Side-chain edits at the interface of a nanobody with PriX

The starting design is a nanobody that lies across a largely helical, hydrophobic face of PriX, the noncatalytic DNA primase subunit from Thermoprotei. All structures and effects on binding described here come from computational prediction, not from experiment.

Target sequence: MSEEKDVLKDLLMNCSNDYNEKCIEVIDRFLEEVKEKISVKVKVKIDVRERYKWVEKIIDKGLPDGRKRFILKVLTPYLVNVLSLSDEEAFERLKEFIDNSCKNFNNCEKIYDSWLRGDIRRVRSKGLKPSKLDNLDEDLKEIIRKIIS

Starting nanobody: QVQLVESGGGSVQAGGSLRLSCAASGQTLSGFIVGWFRQAPGKEREGVAALLDLIDLTYYADSVKGRFTVSLDNAKNTVYLQMNSLKPEDTALYYCAANDVLALMGGQPNGFDYWGQGTQVTVSA

Predicted starting complex, target first:
């Protein structure tokens, strides 16, 4: 007997066609009913973005060494199980990281698409979370710290 | 910007099952309200099911409750409508539609901004 279920009904009934005053009223009532729950989820997404800002910086800059270790331990788990990206979205972000590693650090050895897609499947099926920076191999950690400093 | 593509429509005898898919590209659907609508010839378009995965909300129209199930596969960024125990009155062109909850909260109070092209479901007696 949730009032939230009634509001979804009203959205379907009043917002299925062109925008109108009834649809506006229903949207306003829906937002009023769920805004607290939604605001909490949005705040968590903002906090996640700040916590993983260093990962985004590494995607942007690439790595001179350790690409596969970073992908397996950090990047794919972050894309799939923290950001909840689709397989294709995650794949495109992985390619971006690989391309930037080549462009910025001449680290251009081929990583096959099938290996990347296999990693996405592995990470999703097992629910793997990204390793913390401090838990990475010492050499990889040092490389990353120099890039994000 | 999201693009929605429906699939899985077809012809089936009464009592049968079909699963419709709504594959999204551009953004993940977990933050979107997703609705399934249908329109039979000579009738107005009606909503049949809705999902807001972010806060675990679902809704089903009385005419389909217990027979249809909406779900989201985050891995494939695809919303499904599983339709069981189909009846001839379920015959219609089915659409998925979506809107970003953050856009709604930001004061852009449009209804459903993104629509698929539709997929036909035909249920014979």
């Amino acid at each position: 007997m949730s009032e939230e279920k009634d509001v979804l009904k009203d959205l379907l009934m009043n917002c299925s066609n062109d925008y109108n005053e009834k649809c506006i009223e229903v949207i306003d009532r829906f937002l009023e009913e769920v805004k607290e729950k939604i605001s909490v989820k949005v705040k968590v997404k903002i906090d996640v973005r700040e916590r993983y800002k260093w990962v985004e910086k590494i995607i942007d800059k690439g790595l001179p060494d350790g690409r596969k270790r970073f992908i397996l331990k950090v990047l794919t788990p972050y894309l799939v199980n923290v950001l909840s990206l689709s397989d294709e979205e995650a794949f495109e972000r992985l390619k971006e990281f690989i391309d930037n590693s080549c462009k910025n650090f001449n680290n251009c050895e081929k990583i096959y698409d099938s290996w990347l897609r296999g990693d996405i499947r592995r990470v999703r099926s097992k629910g793997l979370k990204p390793s913390k920076l401090d838990n990475l191999d010492e050499d990889l950690k040092e490389i990353i710290r120099k890039i994000i400093s | 910007q999201v693009q929605l593509v429906e699939s899985g429509g077809g012809s089936v005898q009464a009592g049968g099952s079909l699963r419709l898919s709504c594959a999204a590209s551009g953004q993940t659907l977990s933050g979107f309200i997703v609705g399934w609508f249908r329109q039979a010839p000579g009738k107005e378009r009606e909503g049949v099911a809705a999902l807001l995965d972010l806060i675990d909300l679902t809704y089903y129209a009385d005419s389909v409750k217990g027979r249809f199930t909406v779900s989201l596969d985050n891995a494939k960024n695809t919303v499904y409508l599983q339709m069981n125990s189909l009846k001839p009155e379920d015959t219609a062109l089915y659409y998925c539609a979506a809107n970003d909850v953050l856009a709604l909260m930001g004061g852009q109070p449009n209804g459903f901004d993104y629509w698929g092209q539709g997929t036909q479901v035909t249920v014979s007696a």

Residues are numbered sequentially along each chain, not by an antibody scheme. In the binder's CDR2, L54 and I55 meet the target between V34 and K41, while L57 and Y59 cover target E4, L8, K9 and L12. CDR3 reaches target C15, I27, L31, I38 and V42, and framework residues F37, R45 and W115 gather around target S16. Each mutant is built from, and compared with, the best design so far, called the incumbent.

For the binder carrying L54->F and I55->V, predicted association is disfavored relative to the starting design. Both original side chains rest on target I38, with L54 also reaching target K41 and I55 target V34 and K37. The mutant cannot be placed reliably, so its contacts are unknown, and neither edit can be singled out.

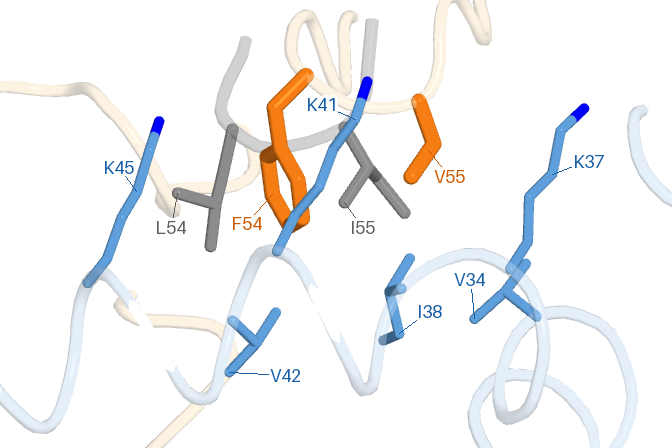
The L54->F and I55->V sites are shown near target V34, K37, I38 and K41, with old side chains gray, new ones orange and target residues blue. Here and below, any dashes link polar atoms that lie close in one sampled model; a bond that most other predictions lack is treated as absent in the text.

Swap in N110->S and the nanobody ends up a stronger predicted binder, becoming the incumbent. Asparagine and serine at this CDR3 position both merely graze target Y19 and I27, so the contacts do not explain the gain.

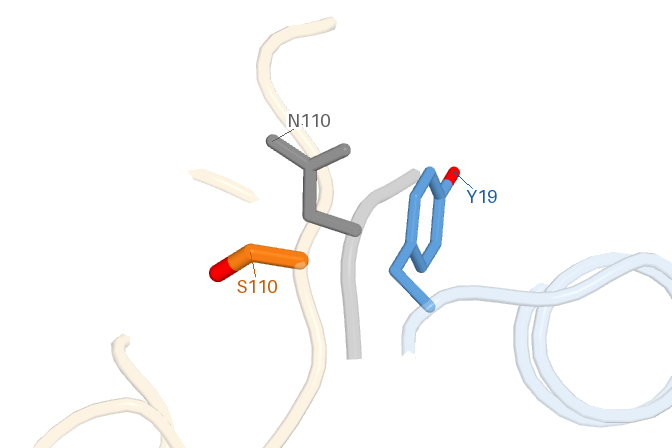
N110->S is shown beside target Y19.

For D56->S and L57->W in CDR2, together with the reversion S110->N, the model expects binding to rise, and all three are carried forward. The binder shifts on the target. Where leucine touched target E4 and L8, tryptophan spans target K5, V7, F30, E33, V34 and K37, its broad ring plausibly suiting the space between two helices. Binder S56 forms a main-chain hydrogen bond with target E3, whereas aspartate had no lasting contact, and binder T58 pairs its backbone with target E3 and K5. Some packing on target I38 and K41 is given up. This mutant alone cannot apportion the credit.

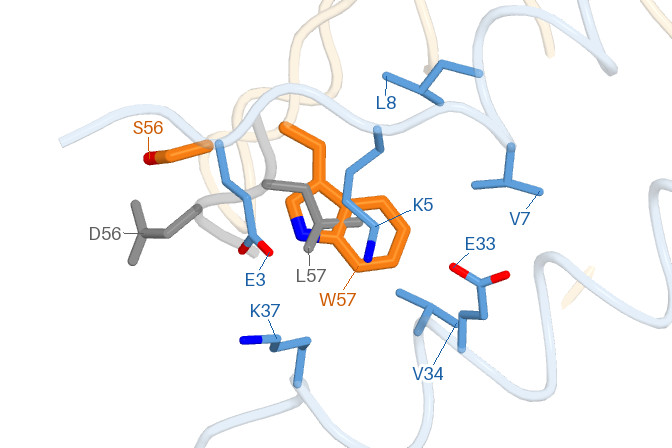
L57->W and D56->S are shown with target E3, K5, V7, E33, V34 and K37.

With A50->V, predicted binding deteriorates sharply, and alanine stays. Either residue at this CDR2 position lies against target L8 and L12, but the mutant loses the contact of binder I33 with target L8 and of binder L54 with target K45, while gaining others. The branched side chain may be too large for a spot so close to the helix.

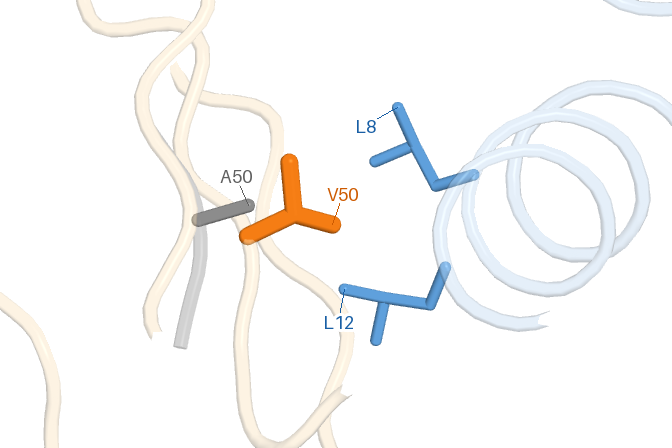
A50->V is shown against target L8 and L12.

For the binder carrying L54->M, modelled association is on par with the incumbent, which is retained. Methionine keeps leucine's contact with target V42 and drops the one with target K45, suggesting that the latter matters little.

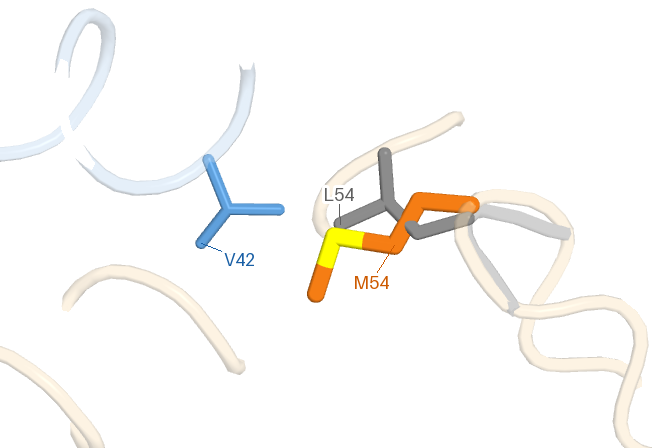
L54->M is shown near target V42, with the old binder laid onto the new pose.

Swap in I33->V and the nanobody is predicted to bind much like the incumbent, so the edit is not adopted. This CDR1 side chain still meets target L8 and F30 when one carbon smaller, and the extra methyl group appears dispensable.

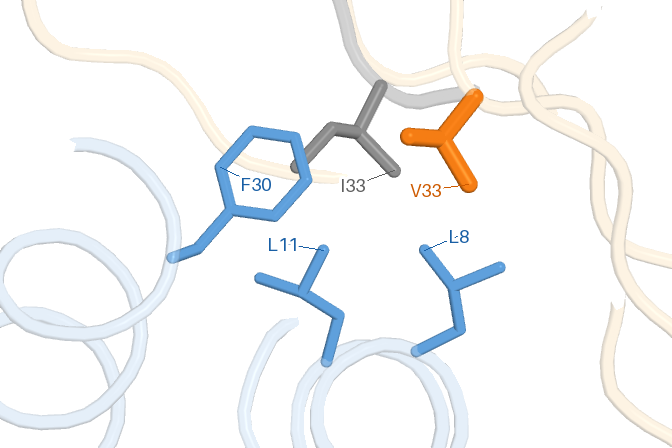
I33->V is shown among target L8, L11 and F30.

For I33->V combined with Y59->D, the model expects binding to fall, and the pair is discarded. The CDR2 tyrosine covers target L8, K9 and L12, whereas aspartate no longer reaches L12. Binder V33 trades target L8 for L11, and the backbone bond from binder S56 to target E3 disappears. Since the valine alone is neutral, aspartate is the likely cause, probably because it puts a short, charged group beside leucines that a ring had covered.

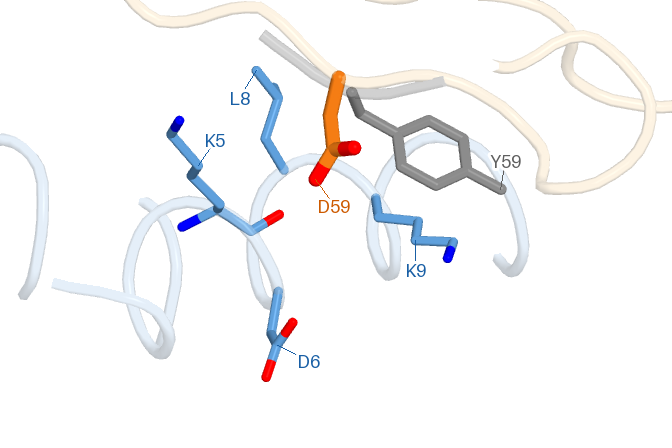
Y59->D is shown near target K5, D6, L8 and K9, with the old binder laid onto the new pose.

With I55->V and N99->I, predicted binding improves, and this mutant becomes the incumbent. In CDR2, valine settles against target V34 and K37, which isoleucine only brushed. In CDR3, isoleucine packs against target L11, which the polar asparagine scarcely reached. A closer hydrophobic fit is a reasonable explanation, although the two contributions cannot be separated.

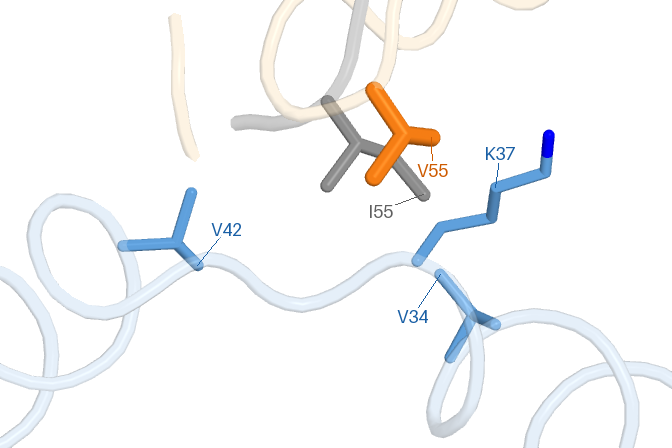
I55->V is shown with target V34, K37 and V42.

For the binder carrying I33->Y and Y59->W, computed association is disfavored, and neither edit is kept. Tyrosine adds contacts with target L11 and L12 and a hydrogen bond to the backbone of target L8, while tryptophan retains the partners of Y59. However, binder A50, V55 and F112 lose touch with target L12, V34 and L11, respectively. The larger rings may gain their contacts at the expense of the surrounding fit.

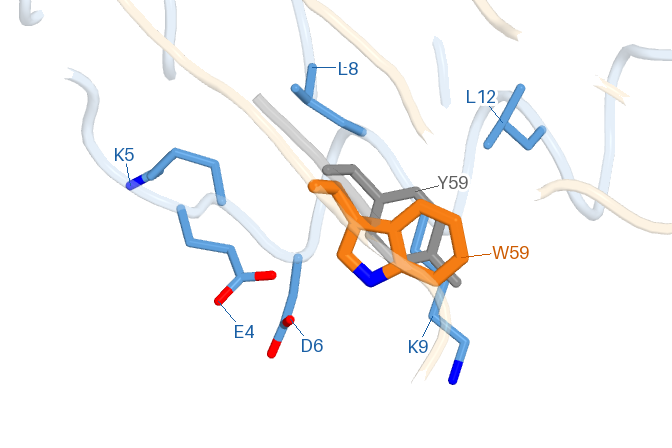
Y59->W is shown beside target K5, L8, K9 and L12.

Swap in S56->G and T58->L and predicted binding ends up level with the incumbent, which stands. The hydrogen bonds from these CDR2 positions to target E3 and K5 survive, presumably because they use only main-chain atoms. Leucine adds a contact with target S2, to no evident benefit.

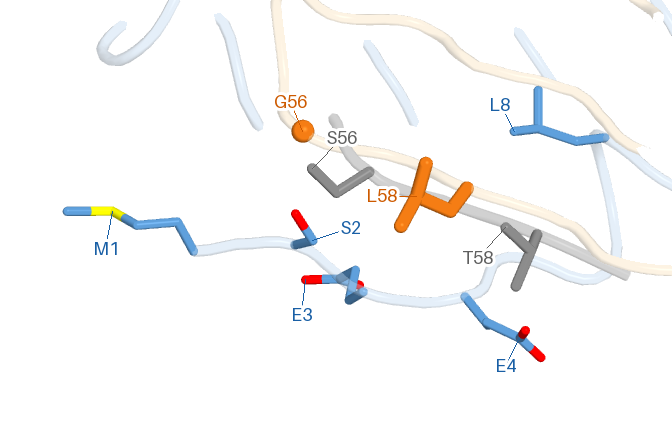
S56->G and T58->L are shown with target M1, S2, E3 and E4.

For G35->N and Y59->R, the model expects binding to fall steeply, and both are rejected. In the incumbent, G35 of CDR1 sits just within reach of target L12, a residue that binder Y59 also covers. No dependable arrangement emerges for the mutant. Crowding by asparagine and a charged arginine near the target's K9 and leucines are both possible causes, but neither is established.

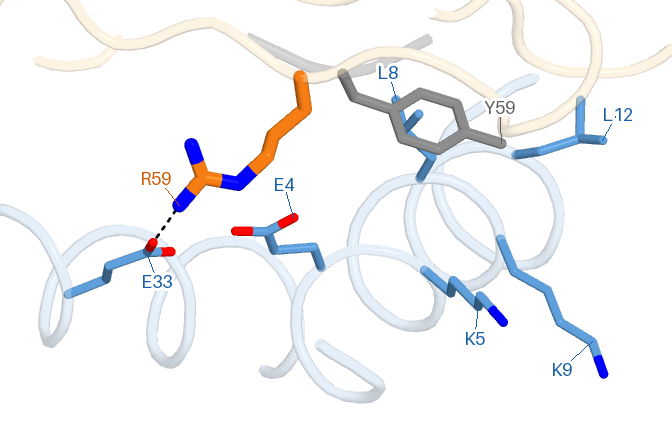
Y59->R is shown near target K5, L8, K9 and L12.

With I33->V, now made on the incumbent that carries V55 and I99, predicted binding persists essentially unchanged. Valine keeps target L8 and F30 and adds L11, while binder V55 slips from target V34 and binder W57 from target E3. Either aliphatic residue seems to serve, and isoleucine remains.

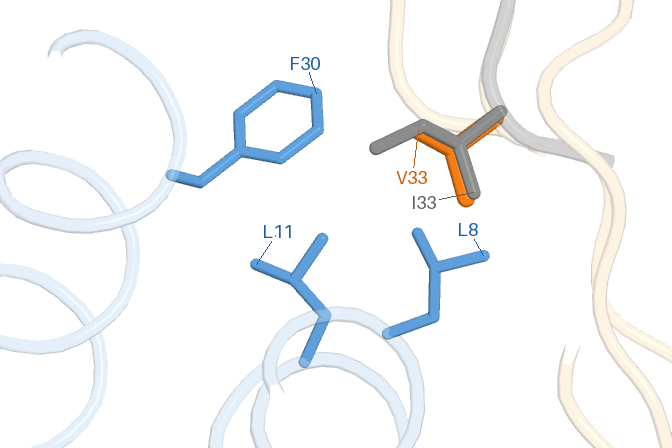
I33->V is shown facing target L8, L11 and F30.

For the binder carrying the reversion W57->L, predicted association is disfavored, so tryptophan is kept. Leucine returns to target E4 and L8, abandoning the patch around target V7, F30, E33 and V34. The backbone bonds of binder S56 and T58 also vanish, although neither residue is edited. This isolates the value of tryptophan and suggests that it both bridges the helices and holds CDR2 in register with the target's N-terminal segment.

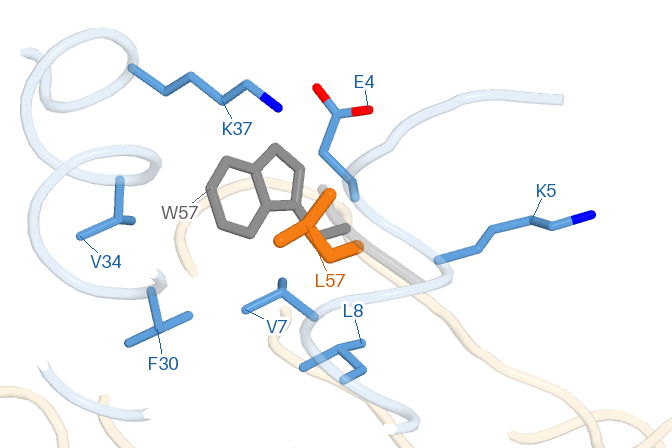
W57->L is shown among target E4, V7, L8, F30 and V34.

Swap in I99->K and F112->W, both in CDR3, and the nanobody ends up a far weaker predicted binder, leaving the incumbent in place. Lysine loses isoleucine's contact with target L11 and finds no stable partner. Phenylalanine lay against target L11, L12, C15 and S16, whereas tryptophan packs only against L12 and S16, though it still hydrogen bonds to the C15 backbone. Charge and added bulk could each disturb this nonpolar patch.

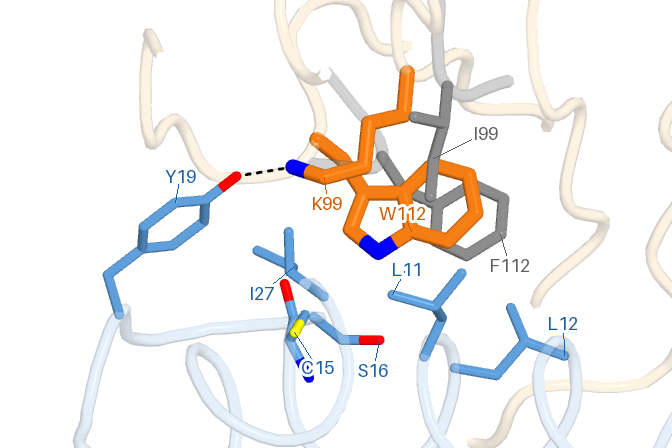
I99->K and F112->W are shown with target L11, L12, C15 and S16.

For L102->M and G111->T in CDR3, the model expects binding to hold, and the edits are not taken up. Methionine adds target K45 to leucine's partners, target I46 and R49, and threonine engages target C15 and Y19, which glycine hardly met. Binder I99 meanwhile loses target L11, perhaps offsetting these gains.

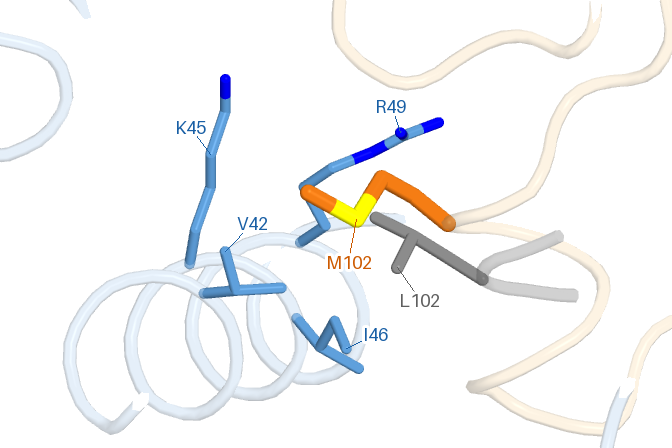
L102->M is shown beside target V42, K45, I46 and R49.

With G26->S, predicted binding stays about the same, and glycine is retained. This CDR1 position goes from no consistent contact to a glancing one with target R93, and appears peripheral.

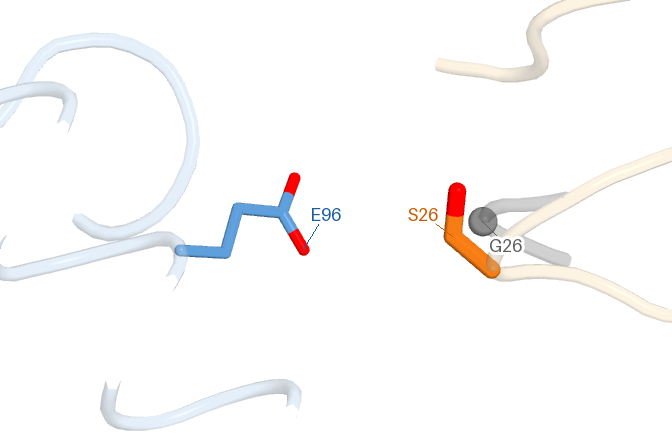
G26->S is shown near target E96, with the old binder laid onto the new pose.

The best design overall carries I55->V, D56->S, L57->W and N99->I. It is predicted to bind far better than the starting nanobody, and its interface is modelled with moderate confidence.

Final nanobody: QVQLVESGGGSVQAGGSLRLSCAASGQTLSGFIVGWFRQAPGKEREGVAALLDLVSWTYYADSVKGRFTVSLDNAKNTVYLQMNSLKPEDTALYYCAAIDVLALMGGQPNGFDYWGQGTQVTVSA

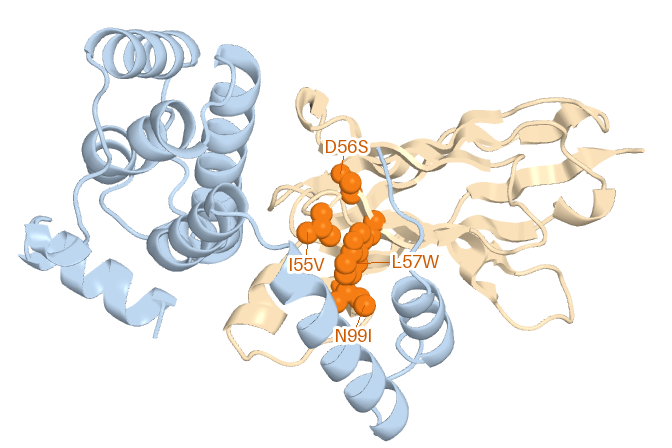
The whole final complex is shown with the target pale blue, the binder pale orange and the side chains that differ from the start as orange spheres.

Against PriX, the predictions favor hydrophobic side chains sized to their sites. The clearest case is tryptophan at binder position 57, spanning target V7, F30 and V34, flanked by positions 56 and 58, whose backbone bonds survive the side-chain changes tried. Valine at 55 and isoleucine at 99 are favored as a pair. Around target L8, L11 and L12, the preferred binder keeps alanine at 50, isoleucine or valine at 33 and tyrosine at 59, along with glycine at 35 and phenylalanine at 112, although those two are tested only in combined edits. Binder positions 54 and 102 accept leucine or methionine. The predictions argue against shrinking W57 to leucine and against bringing charge or extra bulk to the target's leucine-rich helix, even where a larger residue makes more contacts.